The target is a bacterial addiction module toxin of the RelE/StbE family, the toxic partner of a toxin–antitoxin pair. The site engaged here by an antibody Fv consists mostly of loops and strands, with a charged centre and several exposed hydrophobic side chains.

Target sequence: MTDWRRNTEMRRYQIRITELAEEDIENAGDYIAHKLKNPSAAERTVRGIRAKINSLADFPERNELDEDELLAGLGVRKDYYRNYKIYYVIEKDTIYIVRILHMLVDSKAWLYRTFGL

Starting Fv: VH: QVQLQESGPGLVKPSETLSLTCTVSGFSISRYHLHWVRQAPGKGLEWLGVILDSGSTYYNTPFTSRLTISVDTSKNQFSLKLSSVTAADTAVYYCAREKDHYLDHWGQGTLVTVSS VL: EIVLTQSPDFQSVTPKEKVTITCRASQSNVNDVHWYQQKPDQSPKLLIKHDGFLNSGIPSRFSGSGSGTDFTLTINSLEAEDAATYYCQQNSGPPLTFGQGTKLEIK

This is the structural model for those sequences.
């Protein structure tokens, strides 16, 4: 639990990981395990990404809207685990995990394609 | 470009309320998280709290009962009120903008002295 | 609360020397740290973000890295203008916290 104090009521969010985001997690794990020859780091990374995703249910607004005007207009936010960005949107009481991208990837190009921009 | 500027009284009496305003320019305050940080003379940086782009506020534990952060989007300003001050609240107060979990732009800071 | 412990607290350094400042996190849930430089009577200035990415306009003699709970800031060839106090900062686990600072002085 965090030390931060919230207002009088806490919202509880459901988390849904999209098919593209699930593929992103698998691809990150496969890359580390096989291309980098480090299966123990792959396991830790995948577990860490999923733990970070689950932590969003308590405090999804801790991360600001994306700096790109179009993505911000769509409500896109991101969080980080190690070298990975975790992109999501908040819709009512549900958090949709949209993409998980390596920090060195051109995230704008990938997100534009994901949203049909 | 992106600028933040603190303003407010430099002297506050014990038990009264410290009130500061941060005026920003070069960005929309509704798109970023905005922080207050202070530094007592000769000491390190102490995080006070944040107002999120959503308007929600979060305060560091020692300050939860005394601190209020608020925003006025029409004036491009956000403010800090710290009630019941003592000499321990004497510090330079900074406002800062968060981007990607770091504070990329800071105000110049304003010294507030708590003294009778 | 995540405590960031910097080392050393203070160091007197000769120009052109290599300086390393460490920042150790009390918890393993710290993903990365960011580094700030603060000169006397000035506000902090962002140097390095996400362990090792230089902020715009920061000289290449500054570098950073992180592994586990240990994070470092390196100045490869110290210059006189680098005399300042340096802070690491995390925002992986609320609340946002700073290290206690490392003061560098020129001999």
């Amino acid at each position: 639990m965090t030390d931060w104090r919230r207002n009088t009521e806490m919202r509880r969010y459901q988390i849904r990981i999209t098919e593209l985001a699930e593929e992103d997690i698998e691809n990150a794990g496969d890359y580390i395990a096989h291309k980098l020859k480090n299966p123990s780091a792959a396991e830790r990374t995948v577990r860490g990404i999923r733990a970070k995703i689950n932590s969003l249910a308590d405090f999804p607004e801790r991360n600001e809207l994306d700096e790109d005007e179009l993505l911000a207009g769509l409500g896109v936010r991101k969080d980080y685990y190690r070298n990975y960005k975790i992109y999501y949107v908040i819709e009512k009481d549900t958090i949709y995990i949209v993409r998980i991208l390596h920090m060195l990837v051109d995230s704008k190009a990938w997100l534009y394609r994901t949203f049909g921009l | 470009q992106v600028q933040l500027q603190e303003s407010g009284p430099g002297l506050v009496k014990p038990s009264e309320t410290l009130s500061l305003t941060c005026t920003v320019s070069g960005f929309s305050i509704s798109r970023y998280h905005l922080h207050w940080v202070r530094q007592a003379p000769g000491k390190g940086l102490e995080w006070l709290g944040v107002i999120l782009d959503s308007g929600s506020t979060y305060y560091n534990t020692p300050f939860t009962s005394r601190l209020t952060i608020s925003v006025d989007t029409s004036k491009n300003q956000f403010s800090l009120k710290l009630s019941s001050v003592t000499a321990a609240d004497t510090a330079v107060y900074y406002c800062a903008r968060e981007k990607d979990h770091y504070l990329d732009h800071w105000g110049q800071g304003t010294l507030v002295t708590v003294s009778s | 609360e995540i405590v960031l412990t910097q080392s050393p607290d203070f160091q007197s350094v000769t120009p052109k020397e290599k300086v390393t400042i460490t920042c150790r996190a009390s918890q393993s849930n710290v993903n990365d740290v960011h580094w700030y430089q603060q000169k006397p009577d000035q506000s902090p200035k962002l140097l390095i973000k996400h362990d090792g990415f230089l902020n715009s306009g920061i000289p290449s003699r500054f570098s950073g890295s992180g592994s586990g709970t240990d994070f470092t800031l390196t100045i490869n060839s110290l210059e006189a203008e680098d005399a300042a106090t340096y802070y690491c900062q995390q925002n992986s686990g609320p609340p946002l916290t700073f290290g206690q600072g490392t003061k560098l002085e020129i001999k």

Residues are numbered sequentially along each chain, not by an antibody scheme. Binder residues are marked heavy or light, and all others belong to the target. Initially, the heavy chain meets the target's E61–E67 loop, R77, K78 and F59. The light chain reaches R82, M103 and L104, and both chains contact W4 and Y80. Every structure and binding outcome here is computed, and none is measured. Each mutant is compared with the baseline, the best design up to that point.

The first mutant carries heavy H101L, replacing a CDR-H3 histidine that hydrogen-bonds to target R62 and N63 and rests against Y80. Introduced into the binder, the substitution gives a predicted affinity that is improved. Leucine keeps the Y80 contact without the hydrogen bonds, which suggests that the imidazole ring fits this spot imperfectly despite its polar partners. Heavy H101L enters the baseline.

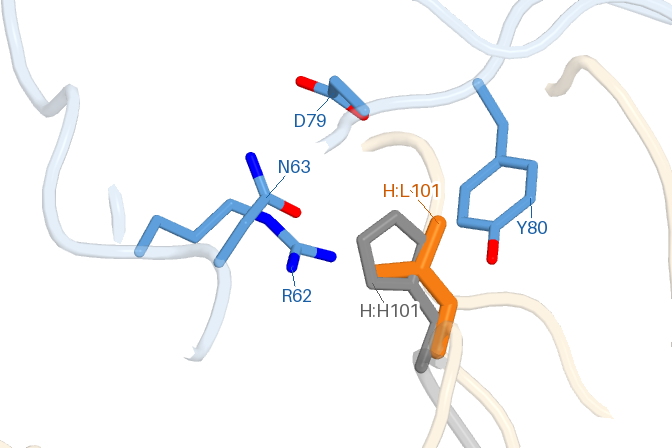
Heavy H101L beside target R62, N63, D79 and Y80, with the old side chain in gray, the new one in orange and target residues in blue. These views use one predicted model apiece and draw its polar contacts as dashes; a bond that most other predictions lack is treated as absent in the text.

Light V30L lengthens a CDR-L1 valine that grazes target R82. After this substitution, the modelled interaction is essentially undisturbed in strength. The leucine finds no stable partner and the pose shifts, with light N31 gaining a hydrogen bond to target K52 and losing one to R82. These and other exchanges may roughly cancel, and the baseline stands.

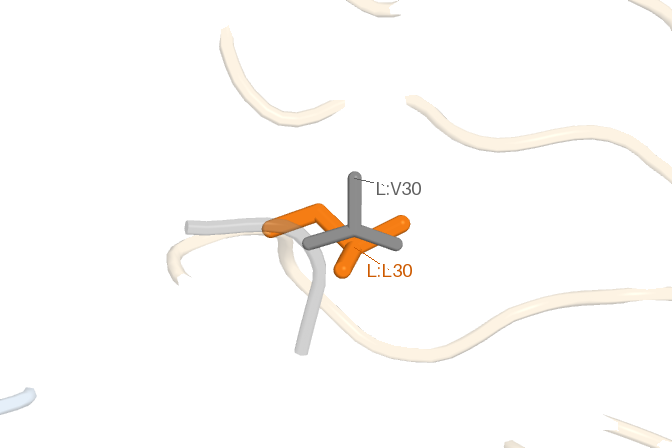
Light V30L, with the previous binder superimposed on the new pose and no target residue near enough to draw.

Light F53Y adds a hydroxyl to a CDR-L2 ring that lies against target M103 and L104. What it produces in the prediction is tighter binding. Tyrosine preserves both hydrophobic contacts and adds a hydrogen bond to target N83, a plausible source of the gain. The substitution is carried forward.

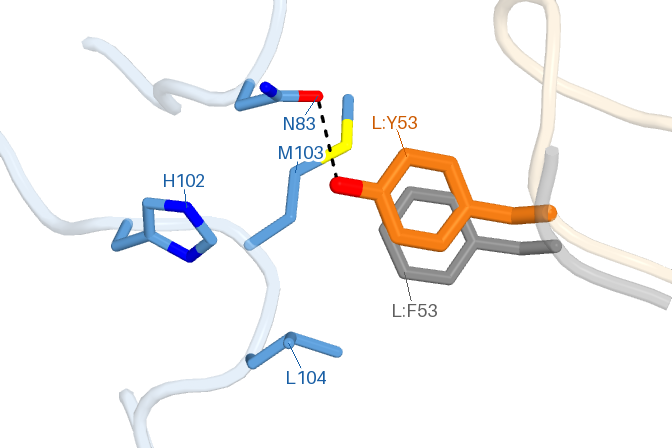
Light F53Y with target N83, H102, M103 and L104.

In heavy Y32D + heavy Y58R, the first tyrosine only brushes target E64 and E67, whereas the second, in CDR-H2, covers W4, N7 and F59. The predicted result: a far worse binder. No reliable pose emerges, so new contacts cannot be assigned. An added acid near two glutamates and the loss of an aromatic contact could each be harmful, but their effects are not separated. Neither substitution is kept.

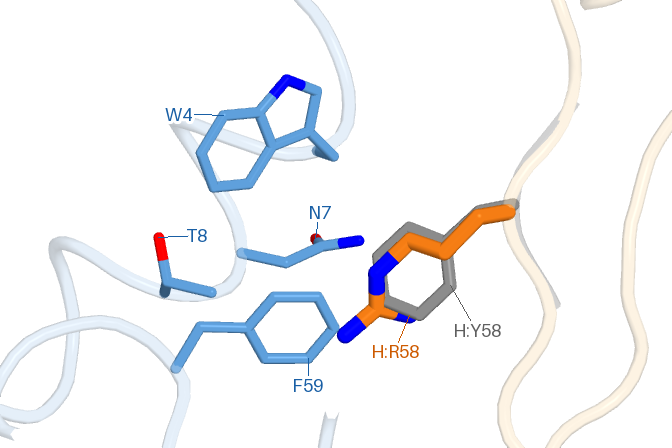
Heavy Y58R, with the mutant superimposed on the earlier pose, beside target W4, N7, T8 and F59.

Light S92D replaces a CDR-L3 serine in marginal contact with target K52. With it, the computed hold of the binder on the target is about unchanged. The aspartate forms a salt bridge with K52, but the cost of desolvating the charges may offset the attraction. The baseline retains serine.

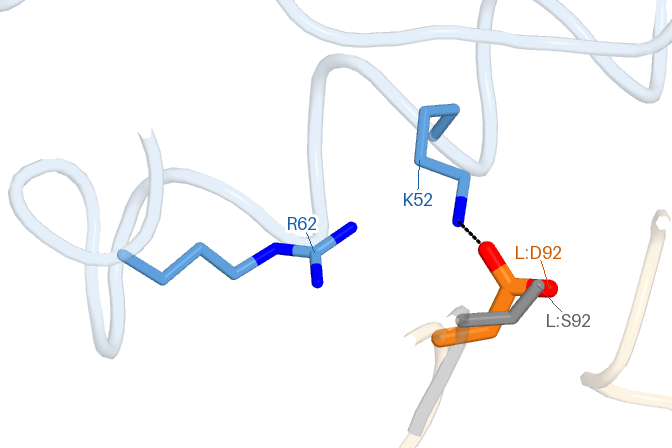
Light S92D with target K52 and R62.

Heavy D53Y + light P95R alters CDR-H2 and CDR-L3. The aspartate forms a salt bridge with target R77, hydrogen-bonds to the L65 backbone and contacts E64, while the proline has no persistent contact. Set against the baseline, this mutant is predicted to be a much weaker binder. Tyrosine still contacts E64 and hydrogen-bonds to R77 and the E61 backbone, but the salt bridge is gone, and the new arginine finds no partner. Either substitution could be responsible, and both are dropped.

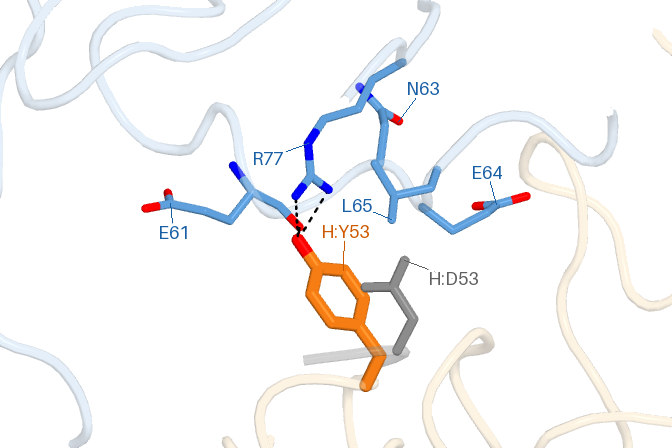
Heavy D53Y with target E61, N63, E64, L65 and R77.

Heavy S54D changes a CDR-H2 serine that makes no lasting contact. Once introduced, it gives a modelled affinity that is severely compromised. The aspartate just reaches target E61, while heavy D53 loses its packing against E64 and heavy Y58 its contact with N7. Repulsion from the acidic loop is a likely cause, and serine stays.

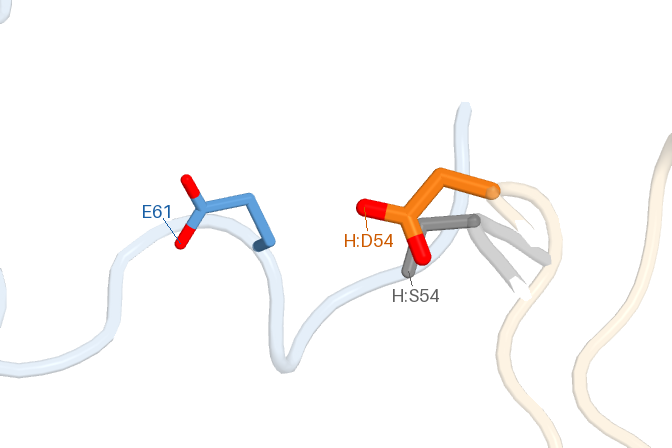
Heavy S54D with target E61.

Heavy D53Y is next made alone, removing the aspartate that engages target E64, L65 and R77. Due to this substitution, the predicted interaction is greatly undermined. The complex cannot be modelled with confidence. Tyrosine is thus enough to cause a large loss without light P95R, perhaps because a bulky neutral ring substitutes poorly for a small acid beside R77. The baseline is unchanged.

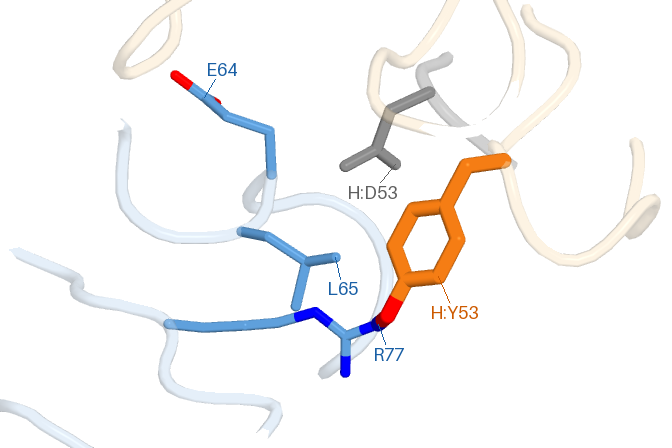
Heavy D53Y with target E64, L65 and R77.

Heavy L101Q replaces the CDR-H3 leucine that rests against target Y80. What this produces, where the target is concerned, is tighter computed binding. Glutamine keeps the Y80 contact and hydrogen-bonds to N63 and D79, and heavy H33 gains a bond to the E61 backbone. A flexible amide may combine the fit of a non-aromatic side chain with better-placed hydrogen bonds than histidine offers. Glutamine joins the baseline.

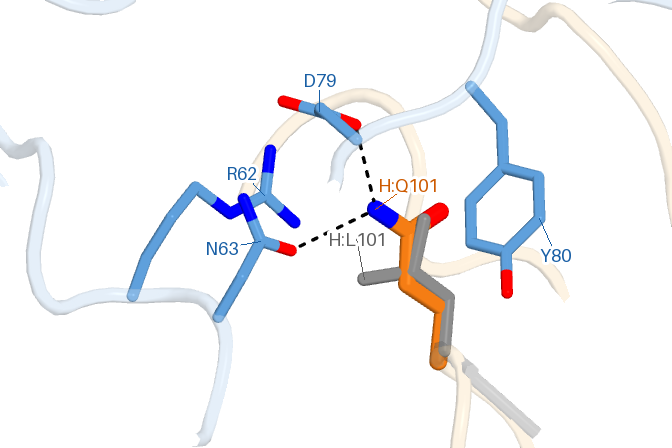
Heavy L101Q with target R62, N63, D79 and Y80.

Heavy L52D + light Y53L replaces a CDR-H2 leucine lying on target F59 and E61, and the CDR-L2 tyrosine, here lying on M103. The prediction: a much worse binder. The aspartate only skims E61, and the new leucine only skims M103. Reduced packing at both positions and a like charge near E61 may all contribute. The pair is discarded.

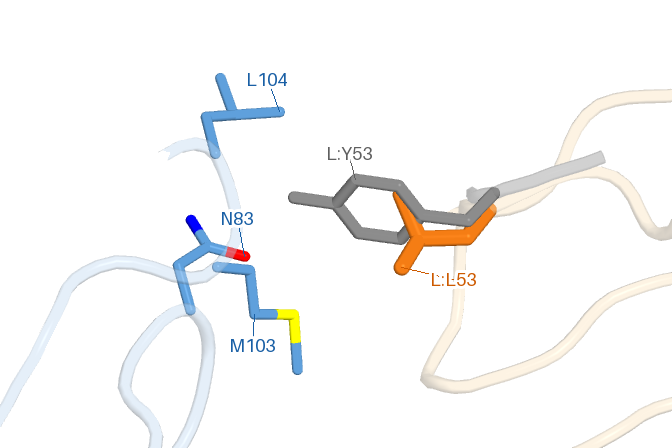
Light Y53L with target N83, M103 and L104.

Heavy L52F + heavy S56Q changes that same leucine on target F59 and E61, along with a CDR-H2 serine lacking a regular partner. With this pair, the modelled hold on the target tightens. Phenylalanine packs against F59 and R62, and glutamine also meets F59. Fuller coverage of this patch apparently outweighs several losses, including the heavy D53 salt bridge to R77 and the heavy Y58 contact with F59. Both substitutions are carried forward, although neither can be credited alone.

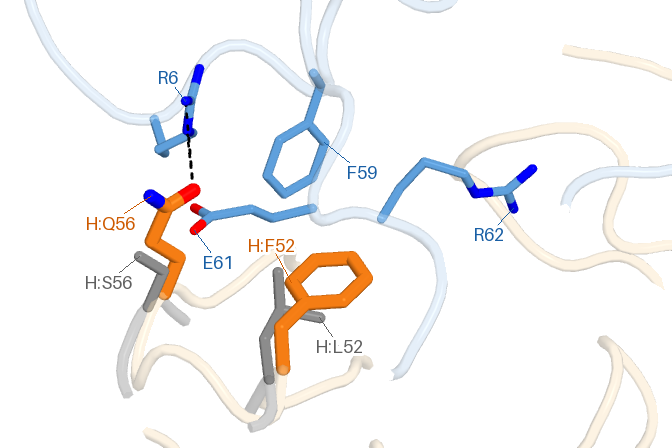
Heavy L52F + heavy S56Q with target R6, F59, E61 and R62.

Light V30L returns on the new baseline, where the valine still grazes target R82. Set against that baseline, the mutant is expected to be a weaker binder. Leucine again has no stable contact. Heavy D53 regains its salt bridge, but light N91 loses its hydrogen bonds to target R62, so the penalty is probably indirect. Valine is retained.

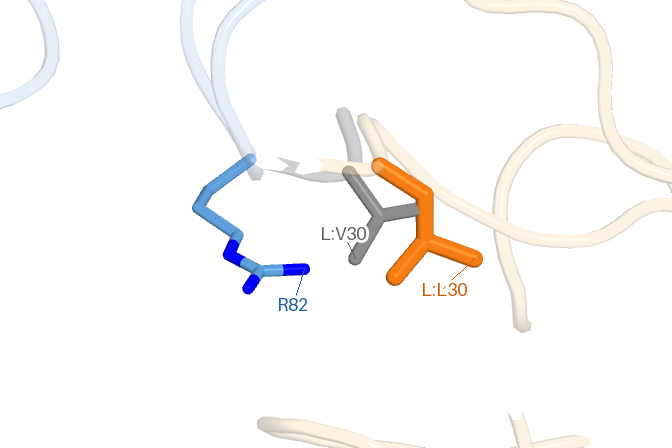
Light V30L with target R82.

Light H50Y enlarges a CDR-L2 histidine that contacts both target Y80 and M103. Placed in the binder, it gives a predicted affinity that is strongly compromised. Tyrosine keeps only Y80, and the pose shifts. Despite some new CDR-H2 contacts, heavy Q56 leaves F59 and heavy Y58 leaves W4. The larger ring may not fit without displacing the Fv, and histidine stays.

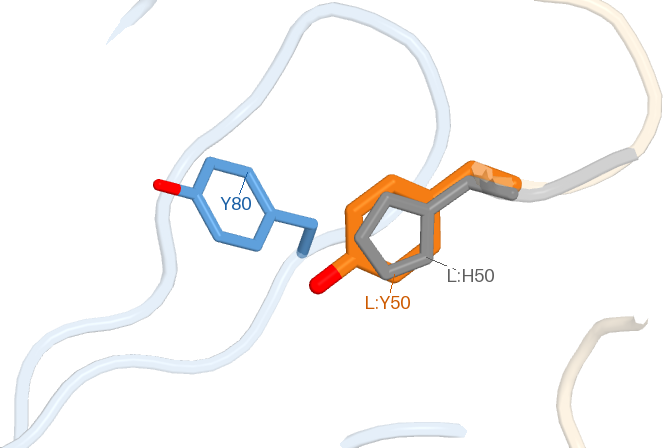
Light H50Y with target Y80, the previous binder superimposed on the new pose.

Light Y53V shortens the side chain covering target M103 and L104. Due to this change, the computed interaction is undermined. Valine scarcely reaches M103 and loses L104, suggesting that this patch needs the reach of an aromatic ring. The baseline keeps tyrosine.

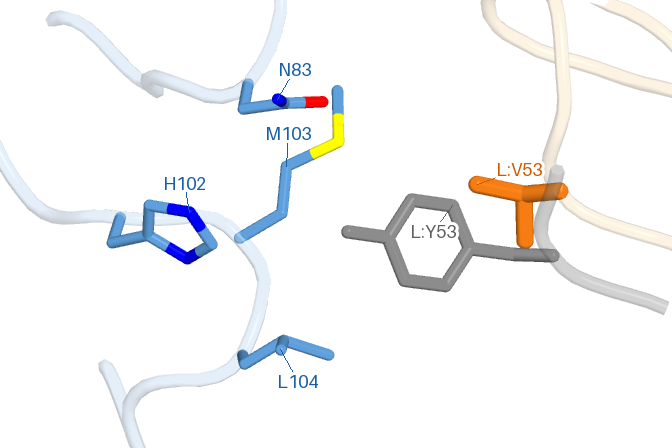
Light Y53V with target N83, H102, M103 and L104.

In heavy D53Y + light N91L, the aspartate now makes only glancing contact with target E61, E64, L65 and R77, while the CDR-L3 asparagine hydrogen-bonds to R62 through both backbone and side chain. The modelled outcome: a worse binder. Tyrosine packs against E64 and R77 and hydrogen-bonds to the latter, while leucine trades the R62 bonds for contact with W4. The lost bonds may matter, but heavy D53Y is itself unfavorable on an earlier baseline, so the cause is unresolved. Neither is adopted.

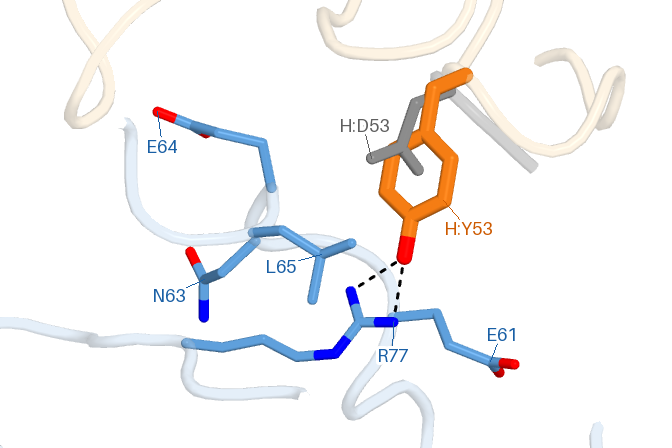
Heavy D53Y with target E61, N63, E64, L65 and R77.

The best design overall is heavy L52F + heavy S56Q + heavy H101Q + light F53Y. It is predicted to bind far better than the starting Fv, with a confidently modelled interface.

Final Fv: VH: QVQLQESGPGLVKPSETLSLTCTVSGFSISRYHLHWVRQAPGKGLEWLGVIFDSGQTYYNTPFTSRLTISVDTSKNQFSLKLSSVTAADTAVYYCAREKDQYLDHWGQGTLVTVSS VL: EIVLTQSPDFQSVTPKEKVTITCRASQSNVNDVHWYQQKPDQSPKLLIKHDGYLNSGIPSRFSGSGSGTDFTLTINSLEAEDAATYYCQQNSGPPLTFGQGTKLEIK

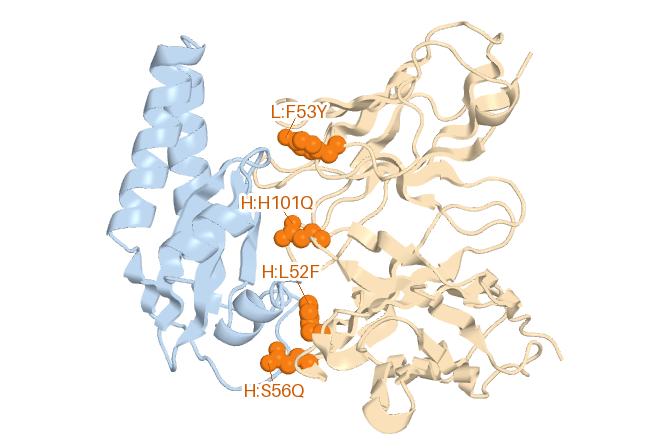
The final complex, with the target in pale blue, the binder in pale orange and side chains that differ from the start as orange spheres.

Against this target, the predictions favor aromatic cover for the hydrophobic patches: heavy F52, accompanied by heavy Q56, on target F59, heavy Y58 on W4, and light Y53 on M103 and L104. Around target Y80 they favor a hydrogen-bonding amide at heavy 101 and the compact histidine at light 50. The modelled polar network joins heavy H33 to the backbone of R62 and E64, light N91 to R62, and light N31 to K52, D79, Y80 and R82. Heavy R31, K99 and D100 pair with target E69, E67 and K78, respectively, although no mutant tests them.

The predictions disfavor an added acid at heavy 54 near target E61, tyrosine in place of heavy D53 or light H50, and a short aliphatic residue at light 53. Leucine at light 30 is neutral or harmful, and an extra salt bridge from light 92 brings no predicted gain.